Target, an archaeal HTH MarR-type domain-containing protein: MIKNPRDEFIQLIVHNSKVQGLDELTSQILAVLFIEPEEIPLEELAEKTGYSLSAVSTASKFLASIGLIKKFRKPGSKKVYLFMEKDMISIGVRILRAKYENVILPTKQVLPGIIEAYKKKEDSEETSKELEIVENYYEQLLSTEKPFKDYMENLDKVEKERKKNRKKSCSHSKENFAEEKEK

Starting design, a 69-residue minibinder: SKMTIEELQELLRERREQLRQGQRFLIRNADKMSPEEQEQLEAQLDNMFFMNILLQMYIDQEIEREAKQ

Computed backbone of the complex, before any changes:
């Protein structure tokens, strides 16, 4: 039996975040904010993680820049507050769609022209090595596009069904179990 | 040349460690960086994080393809 479910959940999120490539502090910030129902001030986050205020501020800024958390001030306060939305599916769909539209699609439009320009240049060891790097990048991008699109479409479908089920659960209160989300 | 699933998994582990090291560098050195330098490093780390997600998706597809053969 789990006696401290909050700590076990935090440990799980920290572990998963570190596996995905977040460092120890960034992973702890994400985990604490995920389980916290309300926004918390930056000073409280530093206290809970045991890191300096400056380190927590820098790591939180990075998490905000990639879109996983929100960083803001309240009217009439100089304190910085941090909050993580609990609807991870909606966050994931938004972030991944933005990456597809702003990175994958434009790269597909531009990169073939760059490759052709390399092929028209005078053959040299440097030019040949650069072309190989660029072609490998393009091949990797193309190889991942279909799985990426399929993943986005599947997440979008899940998000829409969860929103439909939340409306249904509000109407039939007994069906609200795992389907209710704040966002 | 085409990498094996095991080689791709090792590559992904290495890239994830590089991403963690970049985050530690940012945290340790933010006070010595201009706002522009911080923003550029943050964007590079964001891109690395995204590219690692793509690599994981590719590996998962390759595992599934081999399991169907």
């Amino acid at each position: 039996m789990i006696k401290n479910p909050r700590d076990e959940f935090i440990q799980l999120i920290v572990h998963n975040s570190k596996v995905q490539g977040l460092d120890e502090l960034t992973s702890q910030i994400l985990a604490v904010l995920f389980i916290e129902p309300e926004e918390i001030p930056l000073e409280e986050l530093a206290e809970k993680t045991g890191y300096s205020l400056s380190a927590v501020s820098t790591a939180s800024k990075f998490l905000a820049s990639i879109g996983l958390i929100k960083k803001f001030r309240k009217p009439g306060s100089k304190k910085v507050y941090l909050f993580m939305e609990k609807d991870m599916i909606s966050i994931g769909v938004r972030i991944l769609r933005a990456k597809y539209e702003n990175v994958i699609l434009p790269t597909k439009q531009v990169l073939p022209g760059i490759i052709e320009a390399y092929k028209k240049k005078e053959d040299s060891e440097e030019t040949s090595k650069e072309l190989e790097i660029v072609e490998n990048y393009y091949e990797q991008l193309l190889s991942t596009e279909k799985p990426f699109k399929d993943y986005m479409e599947n997440l979008d479908k899940v998000e829409k069904e969860r929103k439909k089920n939340r409306k249904k659960s509000c109407s039939h209160s007994k069906e609200n179990f795992a389907e209710e989300k704040e966002k | 040349s085409k990498m094996t699933i095991e080689e791709l998994q090792e590559l992904l582990r290495e890239r994830r460690e590089q991403l963690r090291q970049g985050q530690r560098f940012l945290i340790r050195n933010a006070d010595k960086m201009s706002p522009e330098e911080q923003e550029q490093l943050e964007a590079q780390l964001d891109n690395m994080f995204f590219m690692n997600i793509l690599l994981q998706m590719y590996i998962d597809q390759e595992i599934e393809r081999e399991a169907k053969q």

The binder met the target with two helices. The first lay along the target's Gln20 to Asp23 stretch and reached Thr58, while the second ran from the target's Lys61 and Phe62 to a hydrophobic patch around Phe148. All structures and outcomes here were computed, and none was measured in a laboratory.

## Step 1: Three leucines and an arginine

Arg15Thr, Leu19Gln, Leu26Ile and Leu54Asn came first. Arg15 had no steady partner, while the leucines touched target Gly21, Thr58 and Phe148, respectively. The variant ranked far worse than the baseline, which was still the starting design. No reliable pose emerged. Making two contact leucines polar may have contributed.

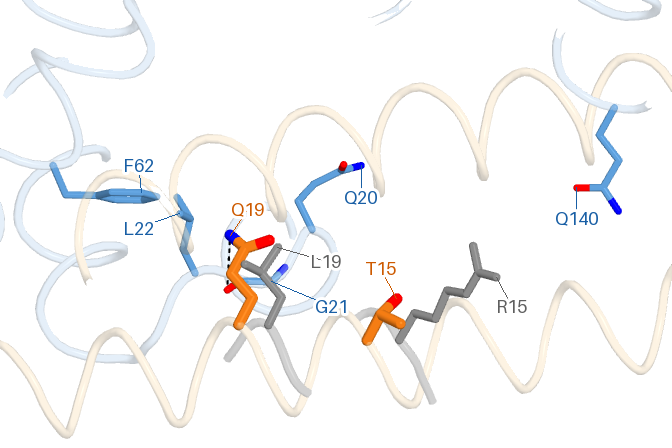
Leu19Gln and Arg15Thr near target Gln20, Gly21 and Leu22, with old side chains gray, new ones orange and target residues blue. Each close-up shows one of several predicted models, with close polar atoms joined by dashes; some don't hold up in repeat predictions, and the text doesn't count them.

## Step 2: Hydrophobic exchanges

Leu19Val, Ile27Leu and Phe50Met altered residues resting on target Gly21, on Leu25, Ala55 and Ala59, and on Lys99, Val103 and Phe148, respectively. Predicted affinity fell sharply, and the binder's placement became uncertain. All three side chains stayed hydrophobic, suggesting that shape mattered too.

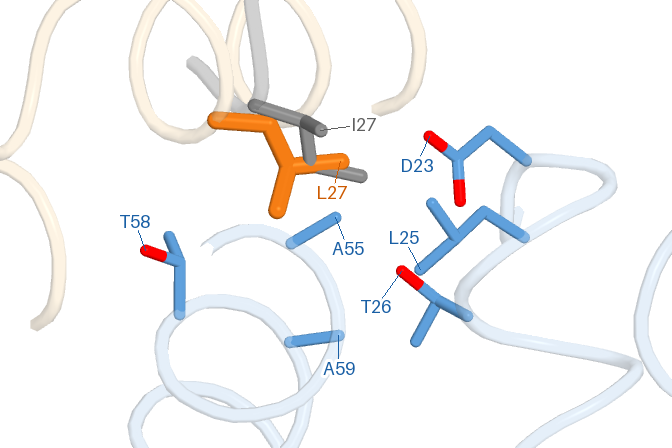
Ile27Leu beside target Leu25, Ala55 and Ala59.

## Step 3: Positions 15, 19 and 57

Arg15Leu and Leu19Gln accompanied Met57Arg, which replaced a methionine lying against target Phe148 and Tyr151. This design was predicted to bind much worse and had no dependable pose. A charge may have suited that aromatic patch poorly, although losing Leu19's contact with target Gly21 could also explain the result.

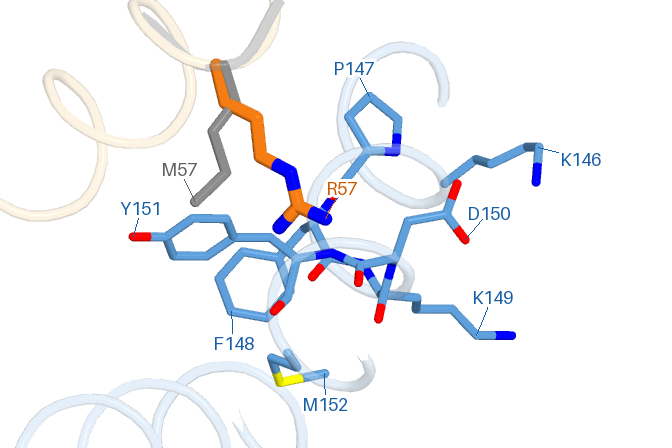
Met57Arg near target Pro147, Phe148 and Tyr151, overlaid on the baseline pose.

## Step 4: Positions 24, 49 and 58

The edits were Arg24Lys, Phe49Tyr and Tyr58Glu. Arg24 had touched target Asp23, Phe49 had touched target Ile66, and Tyr58 had lacked a steady contact. The modelled interaction got much weaker.

Tyr49 still met target Ile66, but Lys24 only grazed Asp23 and Glu58 found no partner. Binder Arg16 lost its hydrogen bond to target Gln20, and binder Asp46 its salt bridge to target Lys99. New hydrogen bonds to target Thr26 and Ser65 apparently did not compensate.

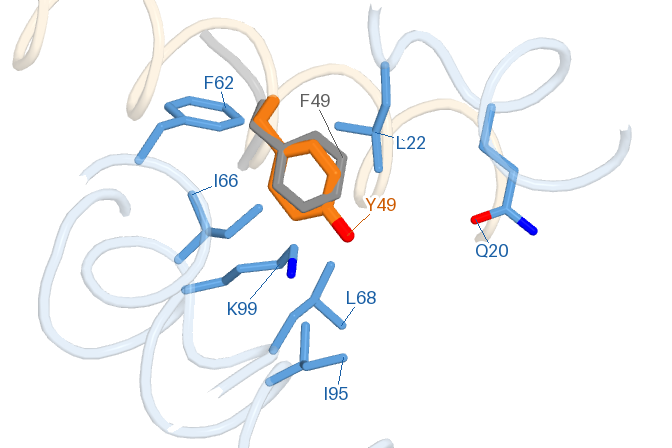
Phe49Tyr among target Leu22, Phe62 and Ile66.

## Step 5: Positions 6, 57 and 61

Glu6Pro, away from the interface, joined Met57Ile and Gln61Ser. Met57 had contacted target Phe148 and Tyr151, and Gln61 had contacted target Pro147. The combination ranked better and became the baseline.

Ile57 kept both aromatic partners and added target Pro147, which Ser61 also touched. Elsewhere, binder Phe49 reached target Leu22 and binder Phe50 reached target Leu96. A branched hydrophobe beside a smaller neighbor may have seated the helix more snugly, though no edit was tested alone.

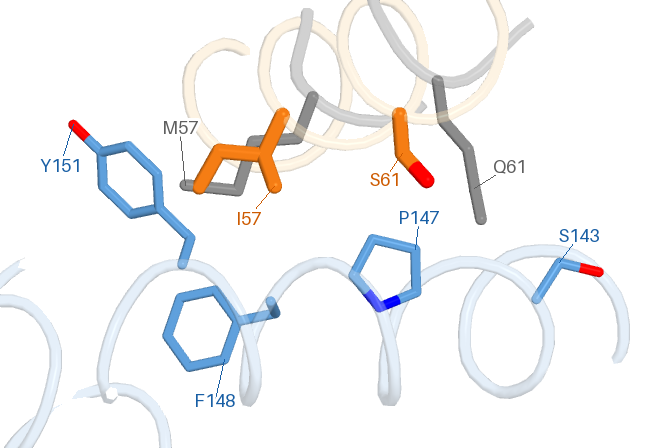
Met57Ile and Gln61Ser beside target Pro147, Phe148 and Tyr151.

## Step 6: Three aromatic rings

Next came Leu19Tyr, Gln23Phe and Leu45Phe. The leucines had touched target Gly21 and Phe62, and Gln23 had hydrogen-bonded to the backbone of target Gly21 and Asp23. These edits were expected to reduce affinity.

Phe23 lay against target Asp23, Ala59 and Phe62, Phe45 retained Phe62, and Tyr19 made only glancing contacts. A phenyl ring cannot replace an amide's hydrogen bonds, which plausibly accounted for part of the decline.

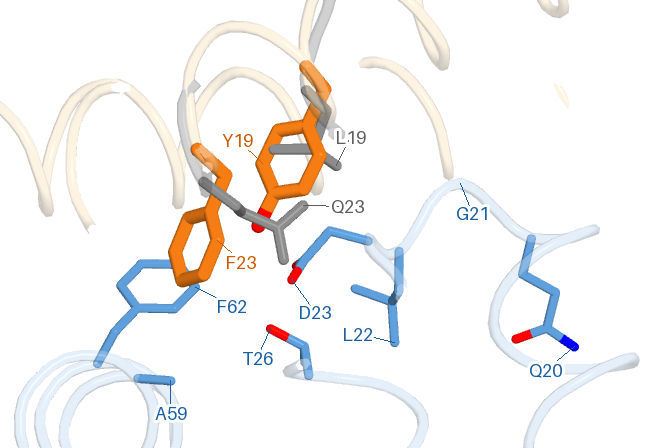
Gln23Phe and Leu19Tyr near target Gly21, Asp23 and Phe62.

## Step 7: Four contact residues

Arg16Tyr, Ala30Glu, Glu42Gln and Ile57Lys were combined. Arg16 had hydrogen-bonded to target Val19 and Gln20, Ala30 had touched target Thr58, Glu42 had paired with target Lys61, and Ile57 had covered the Phe148 patch. The design ranked far worse, with no trustworthy pose. As in step 3, position 57 had gained a positive charge, but other polar contacts were at stake too.

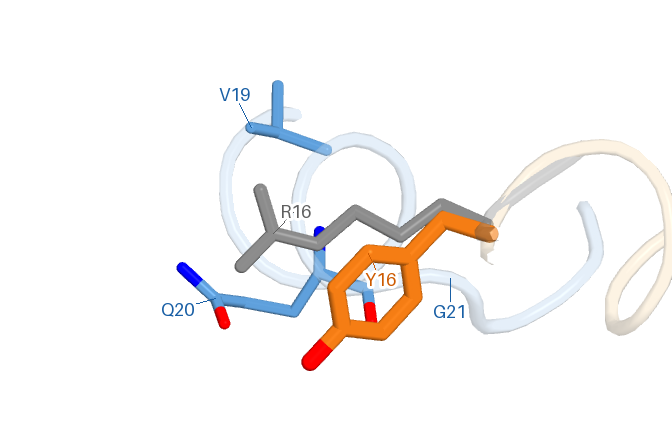
Arg16Tyr by target Val19, Gln20 and Gly21, overlaid on the baseline pose.

## Step 8: Two pairs of edits

Leu19Val and Arg20Tyr changed residues by target Gly21, with Arg20 also hydrogen-bonding to the target's Lys18 backbone. Leu54Asn and Ser61Lys changed residues touching target Thr144, Phe148 and Pro147. A steep fall in predicted affinity followed, and the pose was unresolved. Tyrosine probably could not reproduce arginine's reach to the backbone.

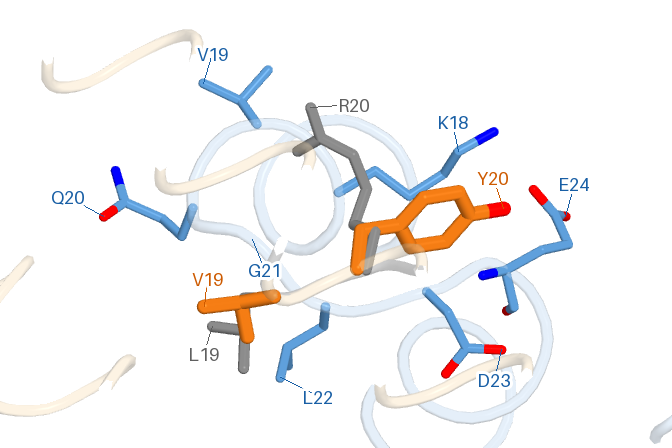
Arg20Tyr and Leu19Val near target Lys18, Gly21 and Asp23, overlaid on the baseline pose.

## Step 9: Positions 24, 49 and 54

This step tried Arg24His, Phe49Tyr and Leu54Lys. The old residues had met target Asp23, Leu22 and Ile66, and Thr144 and Phe148, respectively. The variant was predicted to bind far worse, and no clear complex formed in the model. A hydroxyl and a charge on largely nonpolar surfaces may both have been costly.

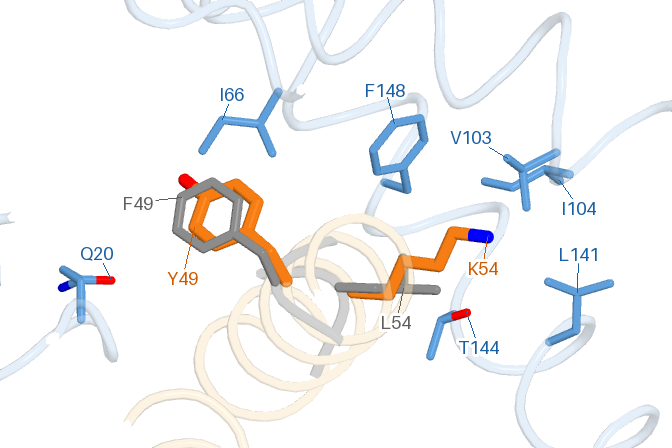
Phe49Tyr and Leu54Lys near target Ile66, Thr144 and Phe148, overlaid on the baseline pose.

## Step 10: Along the second helix

Gln38Glu, Glu42Ile, Phe49Trp and Leu54Gln were made together. Gln38 had brushed target Lys61, while Glu42 had formed a salt bridge with it and touched Phe62. Phe49 had rested on target Leu22 and Ile66, and Leu54 on target Thr144 and Phe148. The modelled interaction got stronger, and all four edits entered the baseline.

Glu38 took over the salt bridge, with Ile42 lying against the same lysine. Trp49 kept its partners and added target Gln20, and binder Asp46 gained a hydrogen bond to target Ser65. Gln54 made only light contacts, so it may simply have been tolerated. The larger ring and relocated charge were plausible contributors, but neither was isolated.

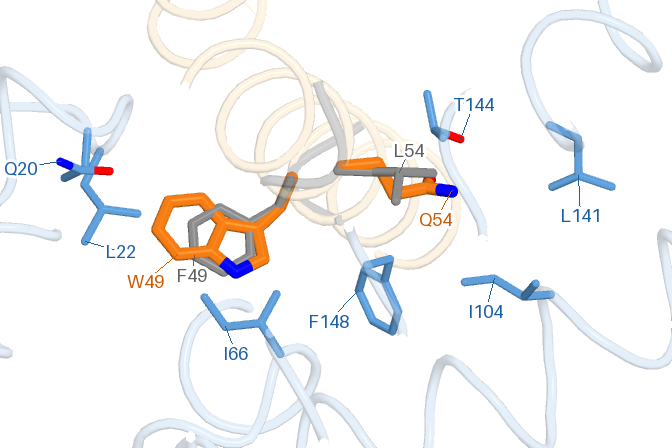
Phe49Trp and Leu54Gln near target Gln20, Leu22, Ile66 and Phe148.

## Step 11: Positions 19, 26, 53 and 54

Leu19Phe and Leu26Lys replaced contacts with target Gly21 and Thr58. Ile53Met and Gln54Glu replaced residues that skimmed target Leu96 and the Phe148 patch. The result ranked much worse and lacked a credible pose. Glutamate differs from glutamine mainly in charge, a possible liability beside nonpolar residues.

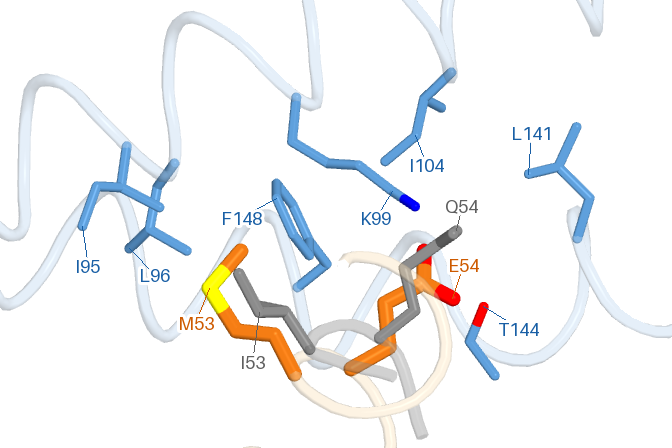
Gln54Glu and Ile53Met near target Leu96, Ile104 and Phe148.

## Step 12: Positions 20, 46 and 58

The edits were Arg20Phe, Asp46Leu and Tyr58Trp. Arg20 had bonded to the target's Lys18 backbone, Asp46 had engaged target Ser65 and Lys99, and Tyr58 now touched target Thr144. Predicted affinity dropped heavily, leaving the placement in doubt. Neither phenylalanine nor leucine could supply the polar bonds removed, a likely cause.

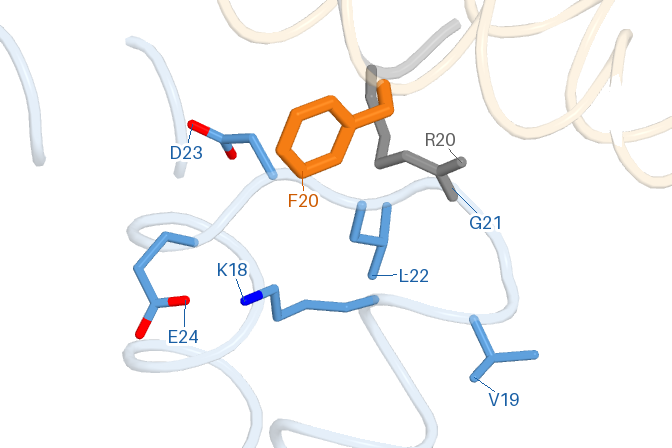
Arg20Phe beside target Lys18, Gly21 and Asp23.

## Step 13: Along the first helix

Arg16Met, Leu19Phe and Gln23Ala all faced the target's Gln20 to Asp23 stretch, where Arg16 and Gln23 made hydrogen bonds and Leu19 touched Gly21. They were expected to reduce affinity greatly, and the model settled on no convincing pose. Losing both hydrogen-bonding side chains probably left the loop poorly held.

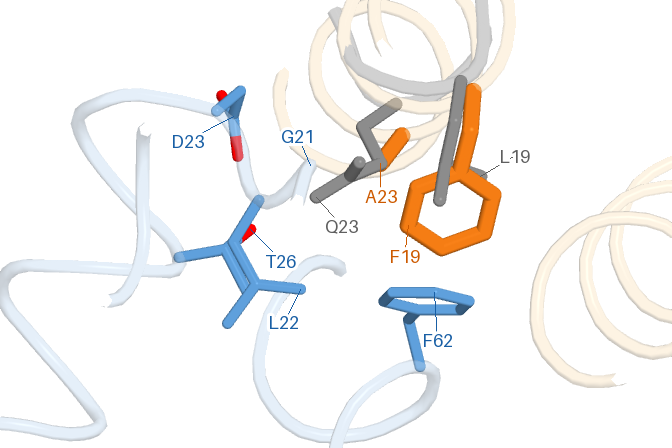
Gln23Ala and Leu19Phe near target Gly21, Leu22 and Asp23, overlaid on the baseline pose.

## Step 14: Positions 20, 45 and 53

Arg20Ile, Leu45Ile and Ile53Trp altered the bond to target Lys18, the contact with target Phe62 and a faint touch on target Leu96. The modelled interaction became far weaker, without a reliable pose. Arginine's hydrogen bond was again unavailable, and the bulky tryptophan may have added crowding.

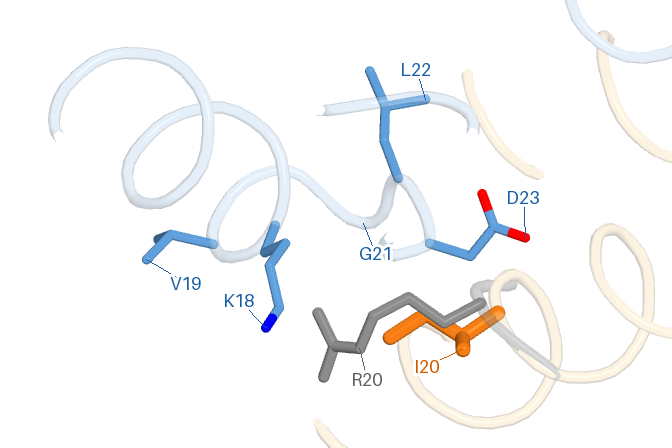
Arg20Ile near target Lys18, Gly21 and Asp23.

## Step 15: Positions 20, 30 and 50

Arg20Asp came with Ala30Met and Phe50His. Arg20 had lain along target Gly21 to Asp23, Ala30 against target Thr58, and Phe50 against target Lys99, Val103, Ile104 and Phe148. This variant ranked far worse and could not be placed with confidence. Aspartate might have repelled target Asp23, while histidine offered a smaller, more polar ring to a mostly hydrophobic surface.

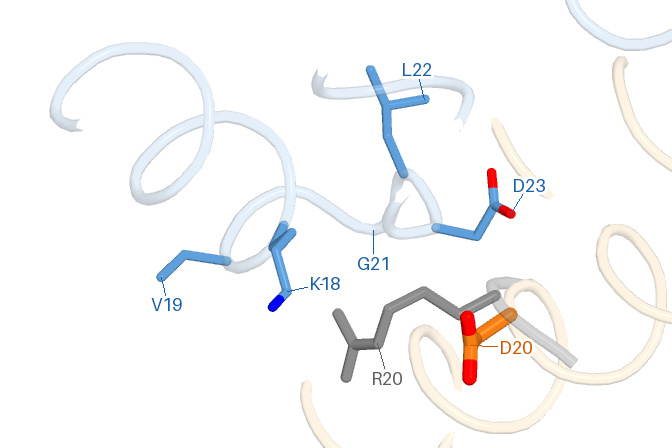
Arg20Asp by target Lys18, Gly21 and Asp23, overlaid on the baseline pose.

## The resulting design

The best design came from step 10 and carried Glu6Pro, Gln38Glu, Glu42Ile, Phe49Trp, Leu54Gln, Met57Ile and Gln61Ser. It ranked far better than the start, with a confidently predicted interface.

Final sequence: SKMTIPELQELLRERREQLRQGQRFLIRNADKMSPEEEEQLIAQLDNMWFMNIQLQIYIDSEIEREAKQ

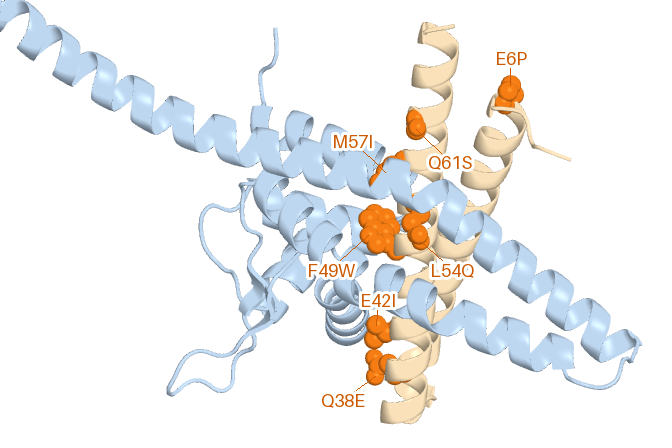
The final complex, with the target pale blue, the binder pale orange and changed side chains as orange spheres.

## What the target wants

Because edits always came in groups, preferences at single positions remain inferences. Along the target's Lys18 to Asp23 stretch, the predictions favored long hydrogen-bonding side chains at binder Arg16, Arg20 and Gln23, with Leu19 against target Gly21. Every variant that altered one of these ranked worse. Binder Leu26, Ile27 and Ala30 supplied nonpolar contact around target Thr58.

On the second helix, the predictions favored acids at binder positions 38 and 46, facing target Lys61 and Lys99. They also favored hydrophobic cover from binder Leu45 on target Phe62, Trp49 on Leu22 and Ile66, and Phe50 and Ile57 around Phe148, with a small serine at binder position 61.

The modelled results argued against removing the hydrogen bonds to the target's loop, shrinking the ring at binder position 50, or placing charges at binder positions 54 and 57.